The binder covered a patch of strands, loops and a short helix on a DUF3297 family protein from Limnohabitans. The binder was a nanobody, numbered here sequentially along its chain. All structures and binding changes came from computation, and none was measured at the bench.

Target: MTDTTRPELPDHLSIDPRSPHFVAAIFEHDIGIRFNGKERADVEEYCISEGWIKVPAGKTVDRKGNPLMLKLKGKVEAFYK

Starting nanobody: EVQLVESGGGLVQPGGSLRLSCAASGFTSSIYNYAWFRQAPGKEREFVAESRYGRSITYGASVVGRFTMSRDDSKNTVYLQMNSLRAEDTAVYYCAAGSLFSPRGSYAYWGQGTLVTVSS

Predicted starting complex, target first:
Amino acid sequence: MTDTTRPELPDHLSIDPRSPHFVAAIFEHDIGIRFNGKERADVEEYCISEGWIKVPAGKTVDRKGNPLMLKLKGKVEAFYK
Amino acid sequence: EVQLVESGGGLVQPGGSLRLSCAASGFTSSIYNYAWFRQAPGKEREFVAESRYGRSITYGASVVGRFTMSRDDSKNTVYLQMNSLRAEDTAVYYCAAGSLFSPRGSYAYWGQGTLVTVSS
């Protein structure tokens, strides 16, 4: 039987505590993100229904000097480990 | 760009102590998962310690009770206090980091490593 204390994984989730899509209780558990069939370690936001993930753009920064995010379109799976 | 920079490695006698630091920069969030790994010459990379958001710190069996990991999320910095050092602790120590979604063992960001030598 599955433990019912784990929250259901949302369609849209972000690791940024300032985001309206941040849900602290979910991150008390181990979570995996698979993008186009491969697990990734650099995902910072996902949306399953819209089919994208956000990852840092490496060395690229915006006009304020903040790291830029790349939005990658594809099949997104989220799961508890 | 995301960068991890380790410091604090060096030469120490058996039974001695060292404190390693890992400073992270370029993250888009103030909260990440961190780990320490080590690799001795001719051996596979070995798990040392991991700090994941909302969980107790996990240690490798070979270091539990001797090493203590801590983190300061306000500075994106993690530490490894290494006590009661032994010759077999000689290795390059790596800091690793990933988003809160990163799976164990698949961290996206790695430092260049800092050498710890325990002389016998």

## Y32N and R55E

Binder Tyr32 lay in CDR1 and Arg55 in CDR2, but the starting design had no reliable pose to show their partners. Benchmarked against that design, the mutant ranked lower for predicted binding. Its placement was also uncertain, so contacts offered no explanation.

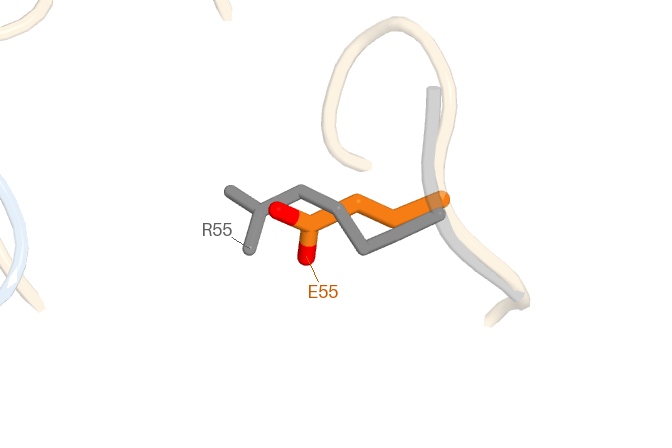
R55E, with no target residue near enough to draw; close-ups show old side chains gray, new ones orange and target residues blue. Throughout, dashed lines are the polar contacts of just the one model drawn; the description keeps to bonds found in a majority of the models.

## G26Y and P103F

Binder Gly26 (CDR1) and Pro103 (CDR3) likewise had no assignable contacts. Against the starting design, this mutant won on predicted affinity and became the running best. A pose emerged, with Tyr26 grazing target Pro67 and Phe103 resting against target Lys81. Either ring may have supplied useful contact surface.

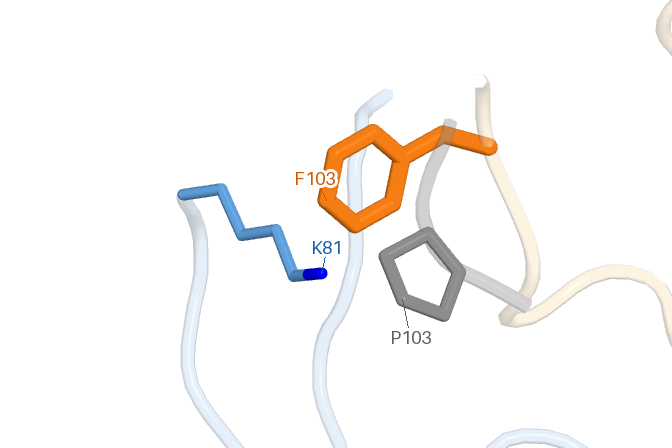
P103F beside target Lys81, with the old binder overlaid on the new pose.

## S29R and Y32L

In CDR1, Ser29 hydrogen-bonded to target Asp16 and Tyr32 to target Glu44. Mutating both was predicted to impair binding. Arg29 formed a salt bridge with Asp16, but Leu32 kept no steady contact. Losing the tyrosine hydroxyl may have outweighed the new charge pair.

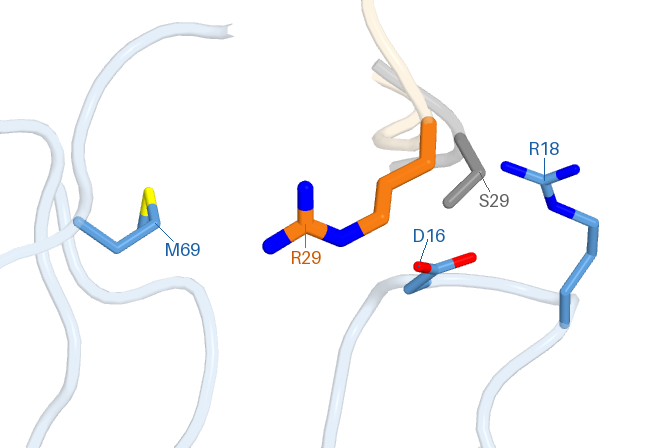
S29R with target Asp16, Arg18 and Met69.

## I31L and F101L

Binder Ile31 (CDR1) touched target Pro17, while Phe101 (CDR3) sat among target Leu13, Ile15, Phe27, Ile31, Ile33, Val43 and Tyr46. Compared with the running best, the mutant ranked higher for predicted binding, and both mutations were kept.

Leu31 additionally reached target Ile15 and Asp16, and Leu101 retained the hydrophobic cluster except Leu13. Binder Ser99 gained a backbone hydrogen bond with target Ala41. The smaller residue at 101 may have seated CDR3 better, though neither mutation was tested alone.

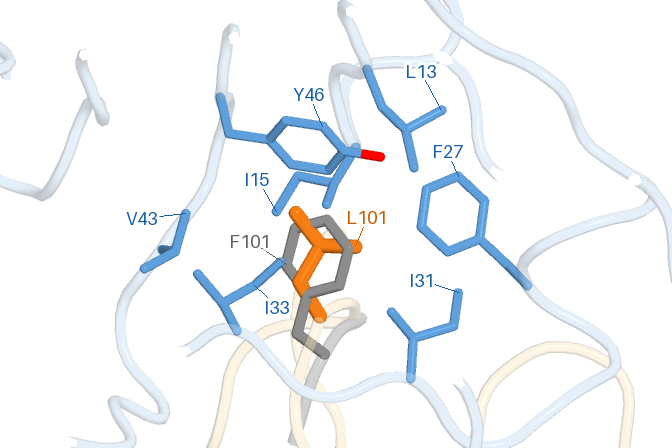
F101L among target Leu13, Ile15, Phe27, Ile31, Ile33, Val43 and Tyr46.

## F27D and R104K

Binder Phe27 (CDR1) brushed target Glu44, Pro56 and Pro67, and Arg104 (CDR3) grazed target Asp30. Against the running best, the mutant lost on predicted affinity. The pose changed, leaving Asp27 without a steady partner and Lys104 just reaching target Ala24. Replacing a ring with an acid near Glu44 may have been unfavorable.

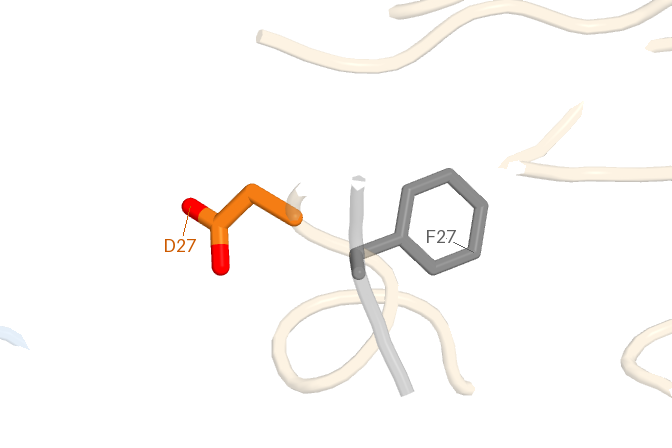
F27D, with the old binder overlaid on the new pose and no target residue within drawing range.

## S99M

Binder Ser99 lay against target Asp42 and hydrogen-bonded to the backbones of Ala41 and Val43. S99M was predicted to impair binding severely. No dependable pose remained, suggesting that methionine was too long for this close approach or missed the serine hydroxyl.

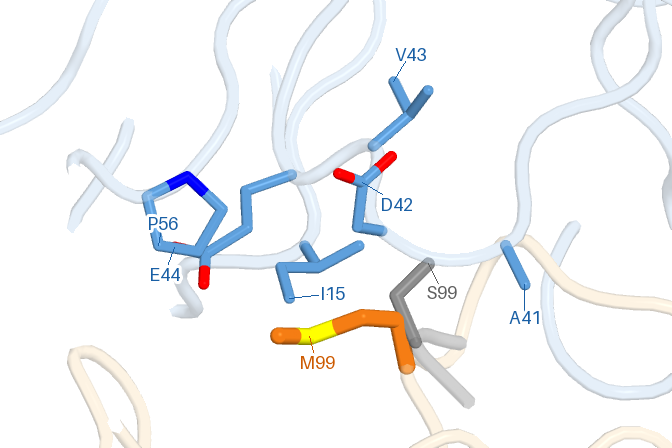
S99M with target Ile15, Ala41 to Glu44, and Pro56.

## R55Y and Y107V

Binder Arg55 formed a salt bridge with target Asp30, leaned on His29 and hydrogen-bonded to the Glu28 and His29 backbones. Tyr107 (CDR3) only skimmed target Ala41. The double mutant ranked far below the running best for predicted binding. It could not be placed reliably, and either mutation could have been responsible.

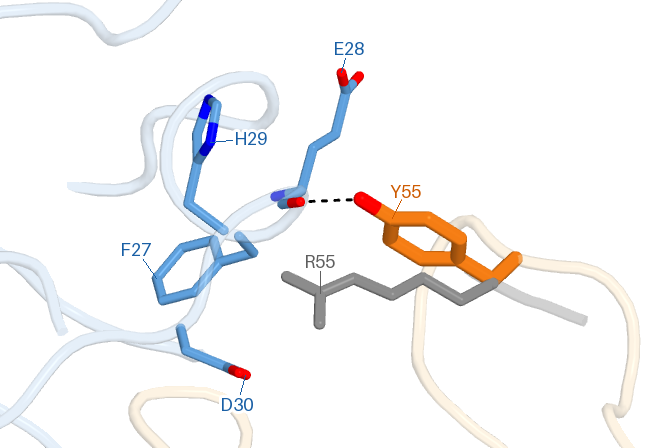
R55Y near target Phe27, Glu28, His29 and Asp30.

## L100F and S106R

In CDR3, Leu100 rested on target Ile15 and Phe27, and Ser106 lightly touched target Ala41. The mutant roughly tied with the running best on predicted affinity and was not kept. Phe100 held the same hydrophobic partners. Arg106 paired with target Glu39 but approached target Lys81, so attraction and repulsion may have cancelled.

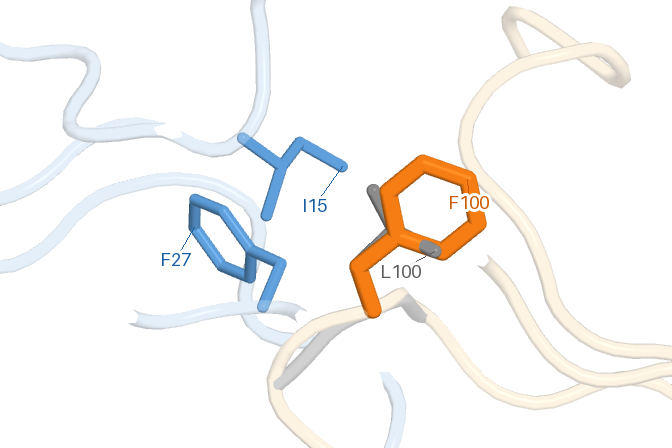
L100F against target Ile15 and Phe27.

## L101N

Binder Leu101 occupied the cluster of target Ile15, Phe27, Ile31, Ile33, Val43 and Tyr46. L101N was predicted to weaken binding greatly. The pose became unreliable, probably because a polar amide loses its water in such a site and finds little to hydrogen-bond with.

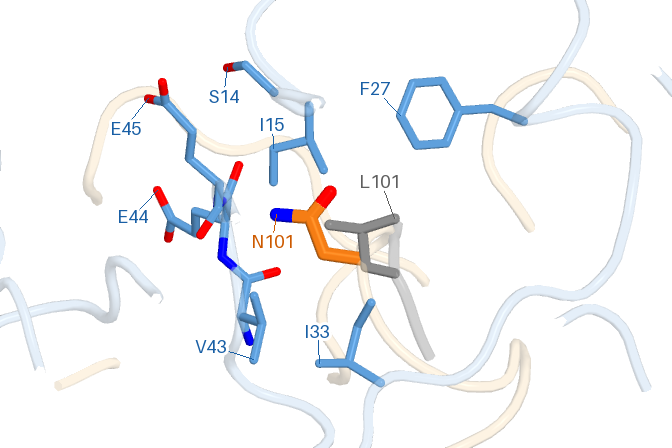
L101N overlaid on the earlier pose, near target Ile15, Phe27, Ile33 and Val43.

## Y107K

Binder Tyr107 made only glancing contact with target Ala41. Benchmarked against the running best, Y107K ranked far lower for predicted binding. Lys107 brushed target Glu39, Arg40 and Ala41, while binder Arg55 lost its salt bridge with Asp30. Direct contacts hardly explained so large a drop; the ring may have supported the shape of CDR3.

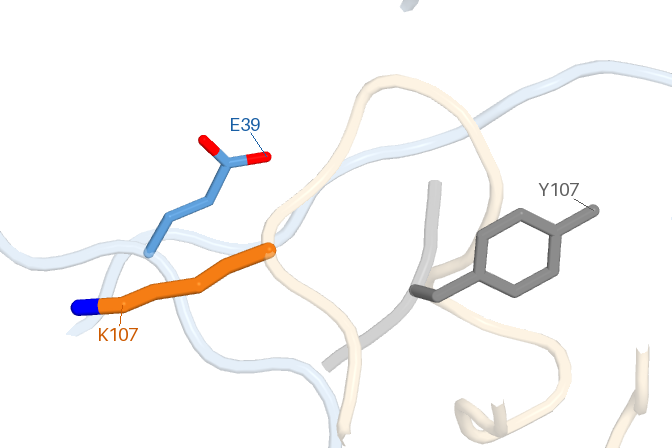
Y107K near target Glu39, with the old binder overlaid on the new pose.

## S99I and L101Y

Binder Ser99 bonded to the target backbone at Ala41 and Val43, and Leu101 filled the hydrophobic cluster. Against the running best, the mutant lost heavily on predicted affinity. It had no trustworthy pose. Branched isoleucine may have crowded the backbone, or tyrosine may have buried its hydroxyl unfavorably.

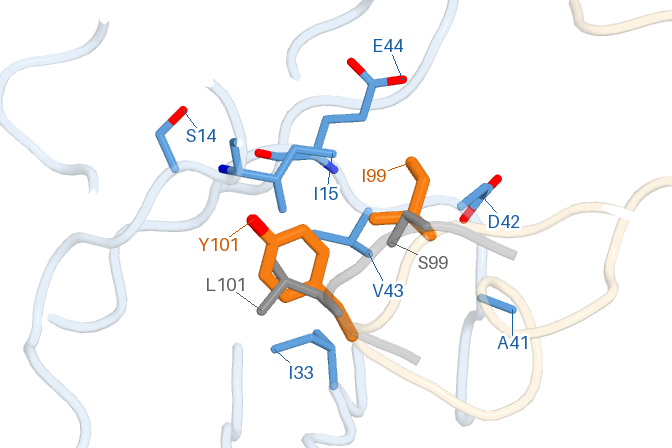
S99I and L101Y overlaid on the earlier pose, near target Ile15, Ile33 and Ala41 to Glu44.

## R55L

Binder Arg55 engaged target Glu28, His29 and Asp30. R55L made little difference to predicted binding and was not kept. Leu55 had no steady contact, but binder Arg104 gained a backbone hydrogen bond to Asp30, and Ser106 bonded to target Glu39. Arg55 therefore seemed dispensable, which cast more suspicion on Y107V in the earlier pair.

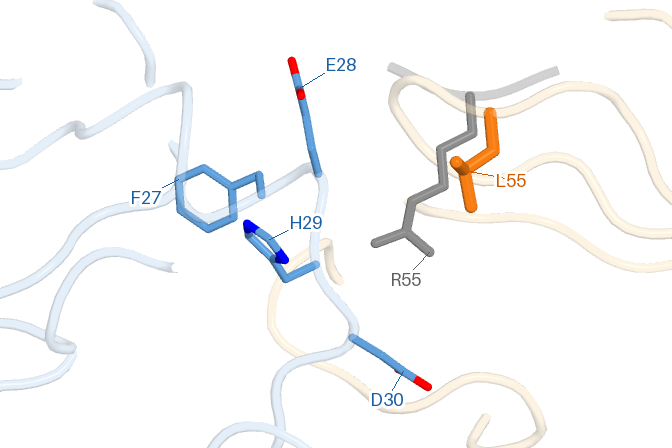
R55L near target Phe27, Glu28, His29 and Asp30.

## S99N

Binder Ser99 sat against the target stretch from Ala41 to Val43. S99N ranked below the running best for predicted binding. Asn99 kept the bond to the Val43 backbone and touched target Ile15, but lost the Ala41 bond and Asp42 contact. Even a modestly larger polar group apparently disturbed the fit.

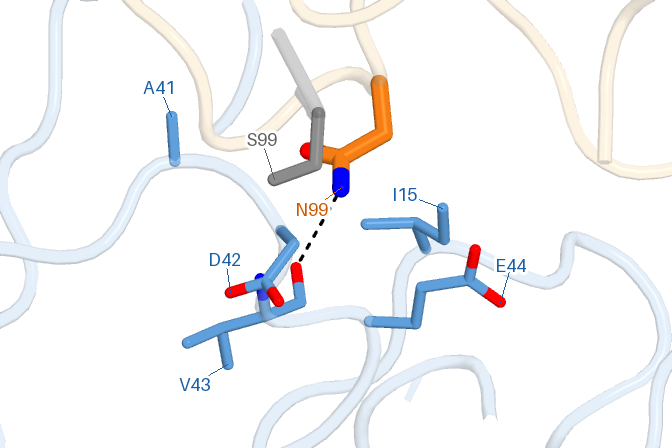
S99N with target Ile15 and Ala41 to Glu44.

## S99Y

This mutation again replaced the binder serine bonded to target Ala41 and Val43. Against the running best, S99Y lost by a wide margin on predicted affinity. No credible pose was found. Tyrosine offered a hydroxyl, but presumably on too large a side chain.

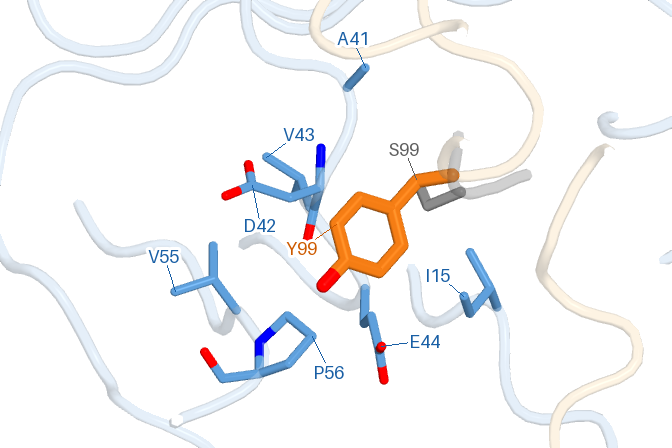
S99Y overlaid on the earlier pose, near target Ile15, Ala41 to Glu44, Val55 and Pro56.

## Y107F

Here the binder tyrosine skimming target Ala41 lost only its hydroxyl. Y107F left predicted binding about the same and was not carried forward. Phe107 made the same light contact. Set beside the lysine and valine mutants, this suggested that the ring mattered more than the hydroxyl.

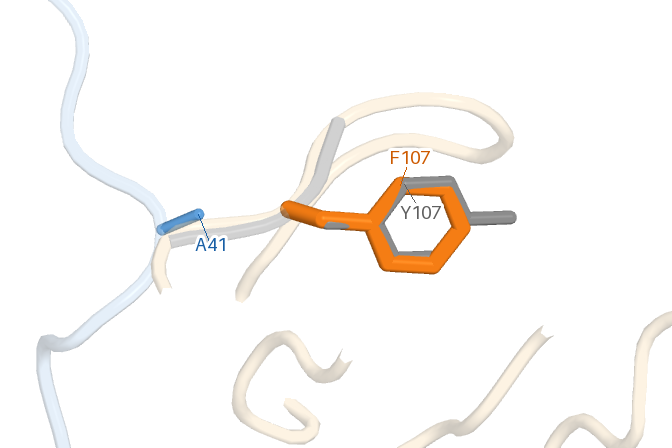
Y107F beside target Ala41.

## R104S

Binder Arg104 only grazed target Asp30. Benchmarked against the running best, R104S ranked far higher for predicted binding and took its place. Ser104 still grazed Asp30, binder Tyr53 gained contact with target Glu28, and some contacts elsewhere lapsed. These shifts did not explain the gain, although shedding a long, little-used side chain may have let CDR3 settle.

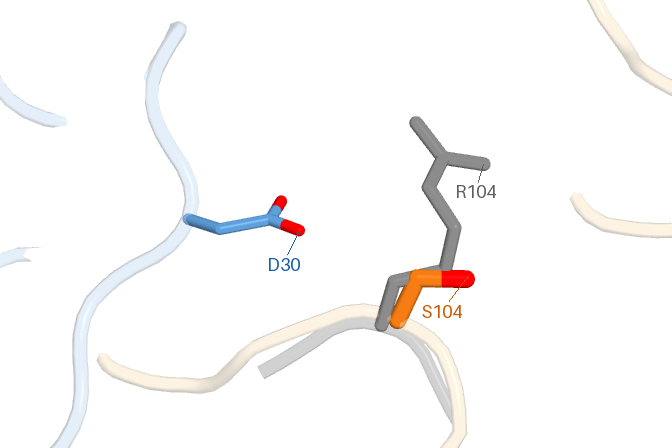
R104S beside target Asp30.

## Y53S

Binder Tyr53 (CDR2) lay against Phe27 and Glu28 in the target helix. Against the running best, Y53S lost on predicted affinity. Ser53 made no steady contact, probably being too short to cover the helix as the ring had.

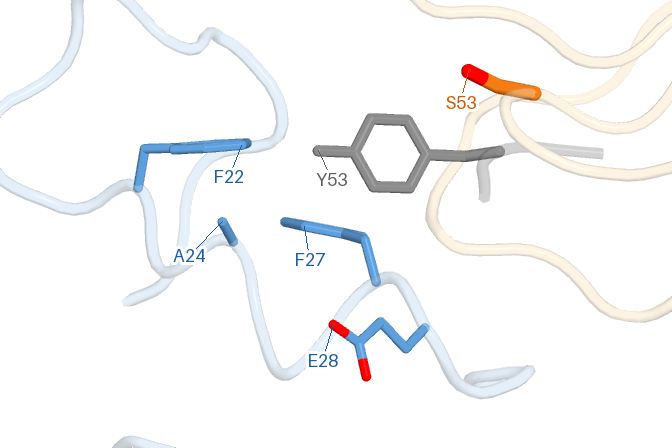
Y53S near target Phe22, Ala24, Phe27 and Glu28.

## What the predictions favored

The best design overall carried G26Y, I31L, F101L, P103F and R104S. It ranked far above the start for predicted binding, with a confidently modelled interface.

Final nanobody: EVQLVESGGGLVQPGGSLRLSCAASYFTSSLYNYAWFRQAPGKEREFVAESRYGRSITYGASVVGRFTMSRDDSKNTVYLQMNSLRAEDTAVYYCAAGSLLSFSGSYAYWGQGTLVTVSS

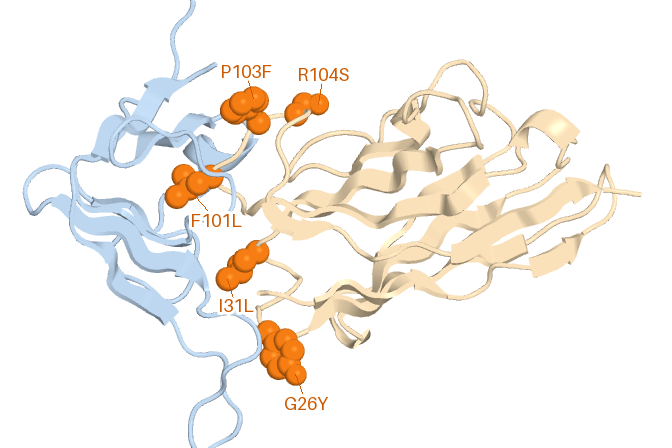
The final complex, with the target pale blue, the binder pale orange and side chains differing from the start as orange spheres.

The predictions favored a hydrophobic CDR3 core, with Leu101 in the target cluster around Ile15, Phe27 and Val43, and leucine or phenylalanine at 100. Backbone hydrogen bonds flanked it, from Ser99 to target Ala41 and Val43, and from Ser102 and Phe103 to target Ile31. Around the edge, binder Tyr26 covered target Gly58, Lys59 and Val61, Leu31 met Ile15 and Pro17, Tyr32 bonded to Glu44, and Tyr53 covered the helix. Binder Arg52 and Arg55 paired with target Asp30, though Arg55 was replaceable, and mutants adding salt bridges brought no net gain.

In these models, the target preferred serine at binder positions 99 and 104, a nonpolar residue at 101, and aromatic rings at 53 and 107. The changes to avoid were added bulk at 99, polarity at 101 and loss of either ring.